# Nanobody mutations against a Chromobacterium adenine methyltransferase

The target is an adenine methyltransferase from Chromobacterium: MADLSEQVHFSSKTDEWPTPQELFDQLHAEFGFTLDVCATPENAKCERFFTREQDGLAQDWGRDVVWMNPPFGHQIKLWMAKAYCSSIDGALVVCLVPARTDTRWFHRHALKAAEIRALDKRLRFDGAKAKAPFPAVLVVYKPGENGQCKLSAYKVPGAGGRAHEIKGGE

The starting nanobody, numbered sequentially rather than by an antibody scheme: QVQLVESGGGLVQPRGSLRLSCAASGFTSKYYLISWYRQAPGKEREMVSTIFFNSNSKNYSDSVKGRFTISRDNAKNTVYLHMNSLKPEDTAVYYCNAESEDGDPWGQGTQVTVSS

This is the structural model for those sequences.
Amino acid sequence: MADLSEQVHFSSKTDEWPTPQELFDQLHAEFGFTLDVCATPENAKCERFFTREQDGLAQDWGRDVVWMNPPFGHQIKLWMAKAYCSSIDGALVVCLVPARTDTRWFHRHALKAAEIRALDKRLRFDGAKAKAPFPAVLVVYKPGENGQCKLSAYKVPGAGGRAHEIKGGE
Amino acid sequence: QVQLVESGGGLVQPRGSLRLSCAASGFTSKYYLISWYRQAPGKEREMVSTIFFNSNSKNYSDSVKGRFTISRDNAKNTVYLHMNSLKPEDTAVYYCNAESEDGDPWGQGTQVTVSS
């Protein structure tokens, strides 16, 4: 008899970190996303999307402008490799992943990208009561520009309307 | 133990063809990908082509697109790189690499030399 408790604990919920909507909206205004490759029916960010059942790794991403927020577990390296492969074939892929610069997948796949954007603060993922226990980065694969690997800062939205911004006018 | 065994390298004339093989064994995960890399003397190792396990997802570098074809024989657990219209610039040691949850092994490499 299979261990159903082990399947539930390891297969779905500890690796899924739903994209913050305000962050997505800011990036969407810049990139114009057309495909979300790692969606659930409840959190899809694009009209076209792939769910876990459809398996985005097995799909053709075409020449879409792709949003990718993959499971943050053992499969990250496969998703990053797929993003690179897809960008060679014409897709533009923006990936939200943990800032684990010490991993083999970061060195093999993330450093092949056109851009890496360091987020200026920890994210509070959608549905979370607290900020994530890890920093995140954006990795941007662009046809024809991969390998430039430009590192830059990226401002996480969510500070609008605060008194600090008014005071900072001094 | 995950292992990759390469074969099929050799000396070939320009515009000739060659087929490289990468036989894979010892994987416990169903999900992995196989890539061919190459390294010419004095140059960095570069990706040539990638194929996903149990998927039609494939990729080619710009320098080989249209000339090389990657394919898979699941019955033999072997990935092939069919190289056509070979050029002197294709001269390199060709390496097979896997990426999986079980590890990311490299083959020992096989020399391809294109000269007249």

All structures and binding changes here are computed predictions, and none is confirmed by measurement.

## 1. N54T

N54, in the binder's CDR2, has no stable contact with the target. Introducing N54T increases predicted affinity, and this mutant becomes the incumbent. Threonine only grazes target L57 and A58. Its methyl group may suit these nonpolar residues, but such light contact explains little.

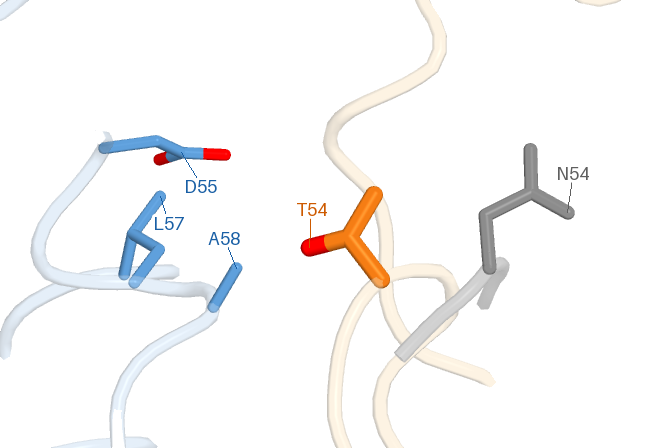
N54T near target L57 and A58, with the old side chain gray, the new one orange and target residues blue. In every panel, a dashed line is a polar contact in that particular model; the text goes by what most predictions agree on, which may be fewer bonds.

## 2. Y31R

Y31, in CDR1, rests against target D55 and L57. The predicted affinity class for Y31R is greatly improved, and the mutation is carried forward. Arginine forms a salt bridge with D55 and a hydrogen bond to target Q75. Its charge and reach probably outweigh the accompanying loss of the binder's E101 hydrogen bond to Q75.

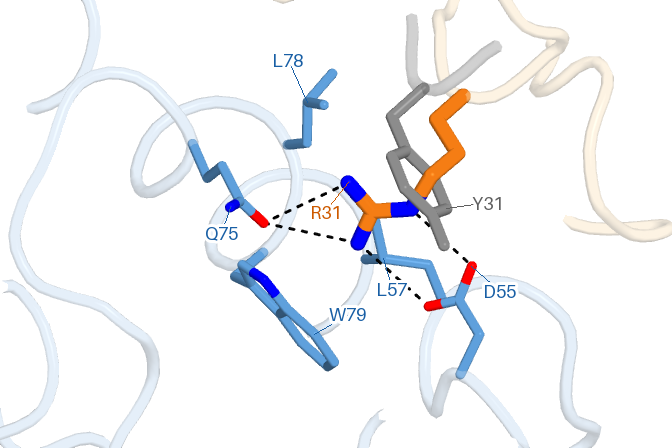
Y31R with target D55, L57 and Q75.

## 3. R31N

The binder's R31 links target D55 and Q75. It would seem from the prediction that R31N leaves affinity lower, so arginine stays. Asparagine hydrogen-bonds to D55 and touches target L57, but gives up the salt bridge and Q75. A short, neutral donor appears to be an incomplete substitute.

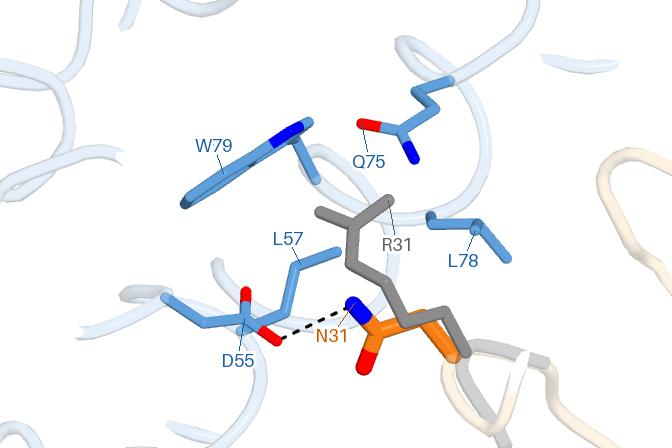
R31N with target D55, L57 and Q75.

## 4. E101W and D104Y

In CDR3, E101 lies against target H74 and Q75, while D104 forms salt bridges with target K77 and R104. Compared with the incumbent, the binder carrying E101W and D104Y shows a large predicted loss of affinity and is dropped. Tryptophan still touches H74 and Q75, and tyrosine meets target K77, R104 and R108 without salt bridges. Removing acids beside a basic surface is a plausible cause, though this mutant cannot apportion the loss.

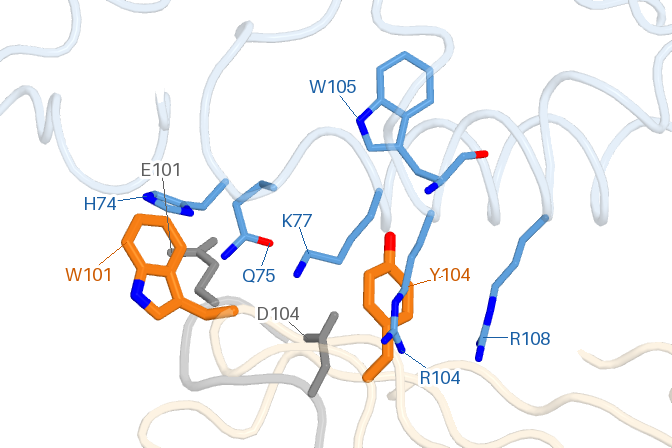
E101W and D104Y with target H74, Q75, K77, R104 and R108.

## 5. E101H

The binder's E101, the neighbor of target H74 and Q75, now changes alone. Introducing E101H sharply decreases predicted affinity, and glutamate is retained. Histidine finds no lasting target contact. Since tryptophan keeps those contacts in a mutant that also fares badly, the negative charge may matter as well as the fit.

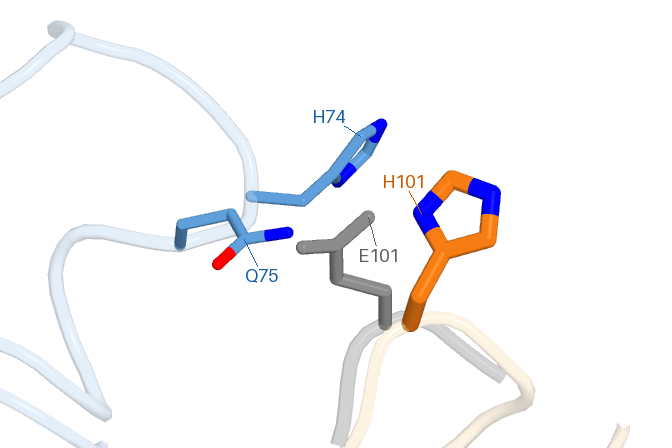
E101H near target H74 and Q75.

## 6. L33I

L33, in CDR1, touches target L78. Modelled affinity is compromised by L33I, and the incumbent stands. Isoleucine also touches L78, so the local contacts do not explain the result. Elsewhere, binder R31 loses its hydrogen bond to target Q75 and binder S55 leaves target A58, hinting at a shift in how the loops sit.

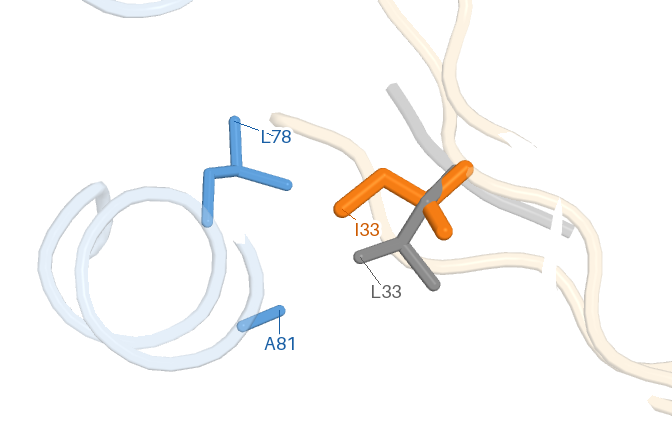
L33I with target L78 and A81.

## 7. D104W

The binder's D104 pairs with the positive charges of target K77 and R104. D104W would seem to leave predicted affinity much lower, and it is discarded. Tryptophan spreads across target K77, R104, W105 and R108 but cannot form salt bridges. As with tyrosine, broader aromatic contact apparently fails to replace charge pairing.

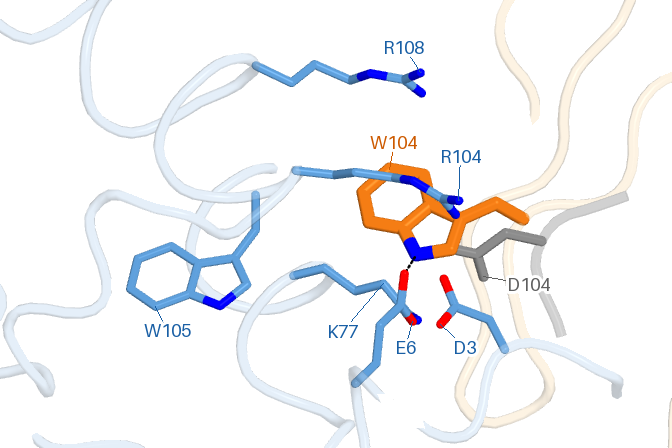
D104W with target K77, R104, W105 and R108.

## 8. L33V and F52L

The binder's L33 touches target L78, and F52, in CDR2, sits against target A81 and K82. Relative to the incumbent, the binder carrying L33V and F52L shows a predicted gain in affinity, and both mutations are kept. Valine contacts L78 and A81, while leucine contacts A81, K82 and target C85. Smaller side chains may let the binder settle closer to this helix, although neither can be credited separately here.

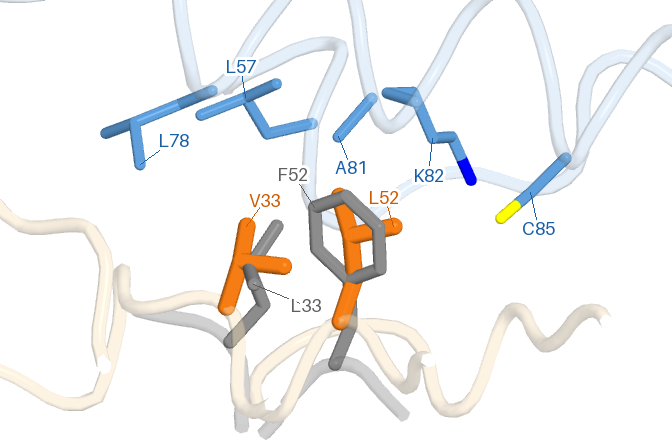
F52L and L33V with target L78, A81, K82 and C85.

## 9. L52F

The binder's L52 covers target A81, K82 and C85. Restoring phenylalanine with L52F greatly decreases predicted affinity, so leucine remains. The ring reaches the same residues, but binder V33 loses target L78 and binder R31 loses its hydrogen bond to target Q75. The extra bulk probably displaces CDR1. At least alongside V33, the predictions clearly prefer leucine.

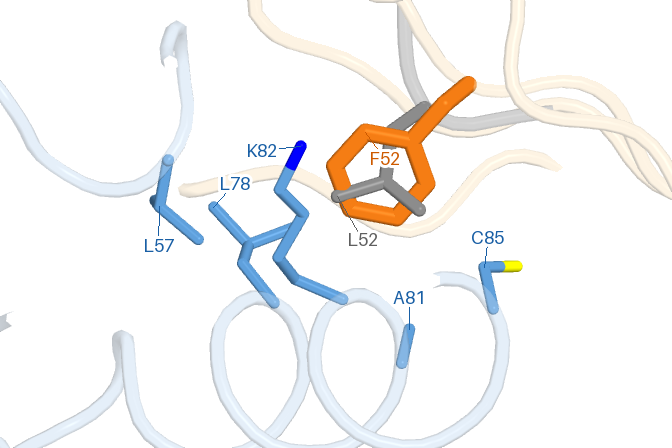
L52F with target A81, K82 and C85.

## 10. T54F and S57D

In CDR2, T54 contacts target L57 and A58, while S57 hydrogen-bonds to target K82 and touches C85. The predicted affinity class for T54F with S57D is essentially unaltered, and neither is adopted. Phenylalanine meets target L57 and L78. Aspartate forms a salt bridge with K82 but also lies near the like charge of target D89. Attraction and repulsion may cancel, or the mutations may offset each other.

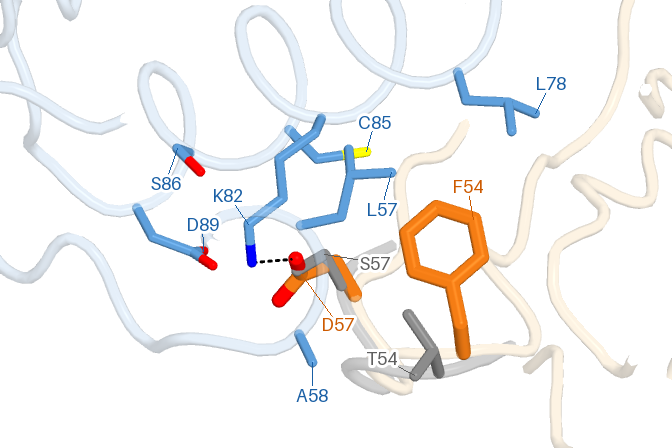
S57D and T54F with target L57, L78, K82, C85 and D89.

## 11. E99N

E99, in CDR3, touches target K77, forms a salt bridge with R108 and hydrogen-bonds to H109. It would seem that E99N leaves computed affinity far lower, and the incumbent is unchanged. Asparagine keeps K77 and hydrogen-bonds to R108, but the salt bridge and the H109 bond disappear. Both the charge and the length of glutamate probably count.

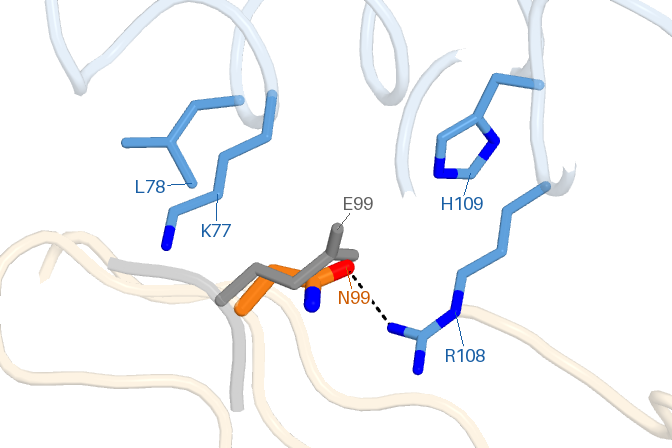
E99N with target K77, R108 and H109.

## 12. V33L and T54V

The binder's V33 meets target L78 and A81, and its T54 meets target L57 and A58. Against the incumbent, the binder carrying V33L and T54V shows no real change in predicted affinity and is not taken forward. Each new side chain keeps the same partners, although binder L52 loses target A81 and C85. Unless the effects cancel, neither valine at 33 nor the hydroxyl at 54 appears essential.

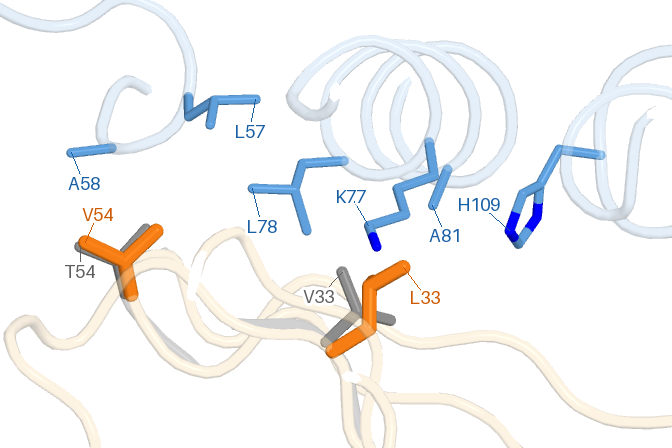
V33L and T54V with target L57, A58, L78 and A81.

## 13. R31S and L52F

The binder's R31 engages target D55 and Q75, and its L52 lies against target A81, K82 and C85. Introducing R31S and L52F markedly decreases predicted affinity, and both are rejected. Serine only brushes target D55 and L78, while phenylalanine trades C85 for target L57 and L78. The lost salt bridge may contribute, but L52F alone already produces a large loss.

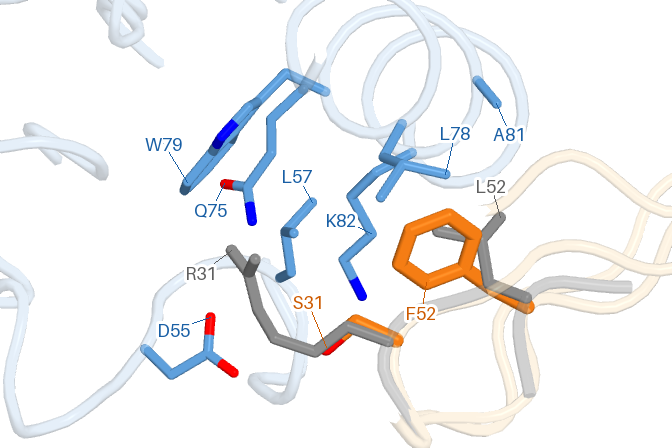
L52F and R31S with target D55, L57, Q75, L78, A81 and K82.

## 14. V33F and S55F

The binder's V33 touches target L78 and A81. Its S55, in CDR2, touches target A58 and hydrogen-bonds to K82 and the backbone of L57. Predicted affinity for V33F with S55F is severely compromised, so the incumbent holds. F33 additionally reaches target H109, while F55 lies against L57, A58 and K82 without hydrogen bonds. Crowding, the missing hydroxyl or both could be responsible.

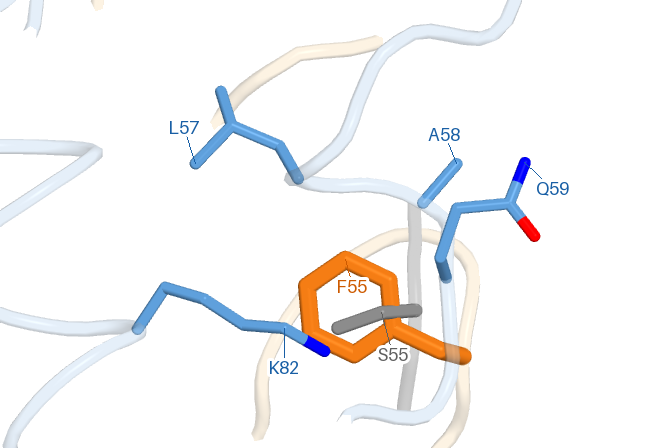
S55F with target L57, A58 and K82.

## 15. R31Y and V33L

The binder's R31 bonds with target D55 and Q75, and its V33 rests against target L78 and A81. Together, R31Y and V33L would seem to leave predicted affinity much lower, and neither is kept. Tyrosine hydrogen-bonds to D55 but loses the salt bridge and Q75, and leucine makes only faint contact with A81. Losing arginine is the likelier cause, since Y31R alone gives a large gain and V33L appears tolerated in mutant 12.

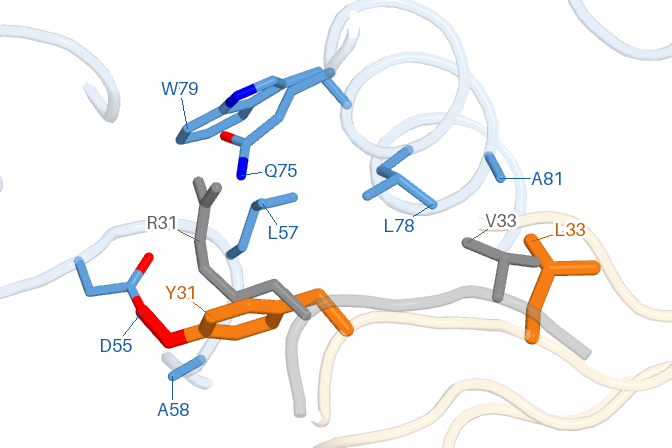
R31Y and V33L with target D55, Q75, L78 and A81.

## What the target wants from a binder

The best design is mutant 8, which carries Y31R, L33V, F52L and N54T and is predicted to bind far better than the start, with a confidently modelled interface.

Its sequence: QVQLVESGGGLVQPRGSLRLSCAASGFTSKRYVISWYRQAPGKEREMVSTILFTSNSKNYSDSVKGRFTISRDNAKNTVYLHMNSLKPEDTAVYYCNAESEDGDPWGQGTQVTVSS

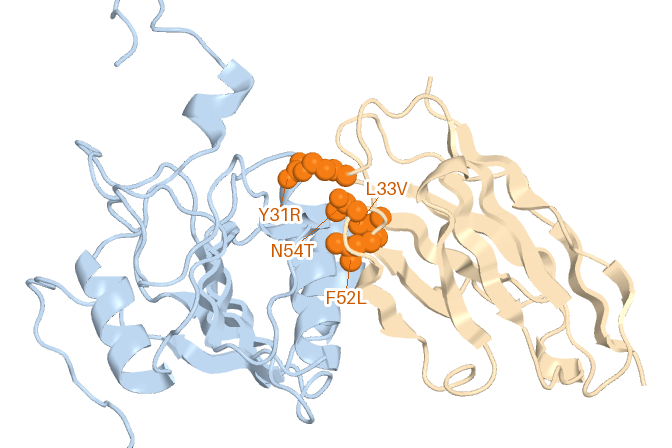
The final complex, with the target pale blue, the binder pale orange and side chains that differ from the start as orange spheres.

The predictions favor complementary charges. Binder position 31 prefers arginine, which reaches target D55 and Q75. CDR3 prefers its acids: E99 for target R108 and H109, E101 beside target Q75, and D104 for target K77.

Along the helix bearing target L78, A81, K82 and C85, they favor modest aliphatic side chains: leucine at binder position 52, and valine or possibly leucine at 33. Binder position 54 does better with threonine than asparagine and seems to tolerate nonpolar alternatives. The binder's S55 and S57 hydrogen-bond to target K82, though neither is tested alone.

The changes to avoid, by these predictions, are removing the charge at binder positions 31, 99, 101 or 104, placing isoleucine at 33 or phenylalanine at 52, and pairing phenylalanines at 33 and 55. Touching more of the target does not appear to compensate for a lost salt bridge.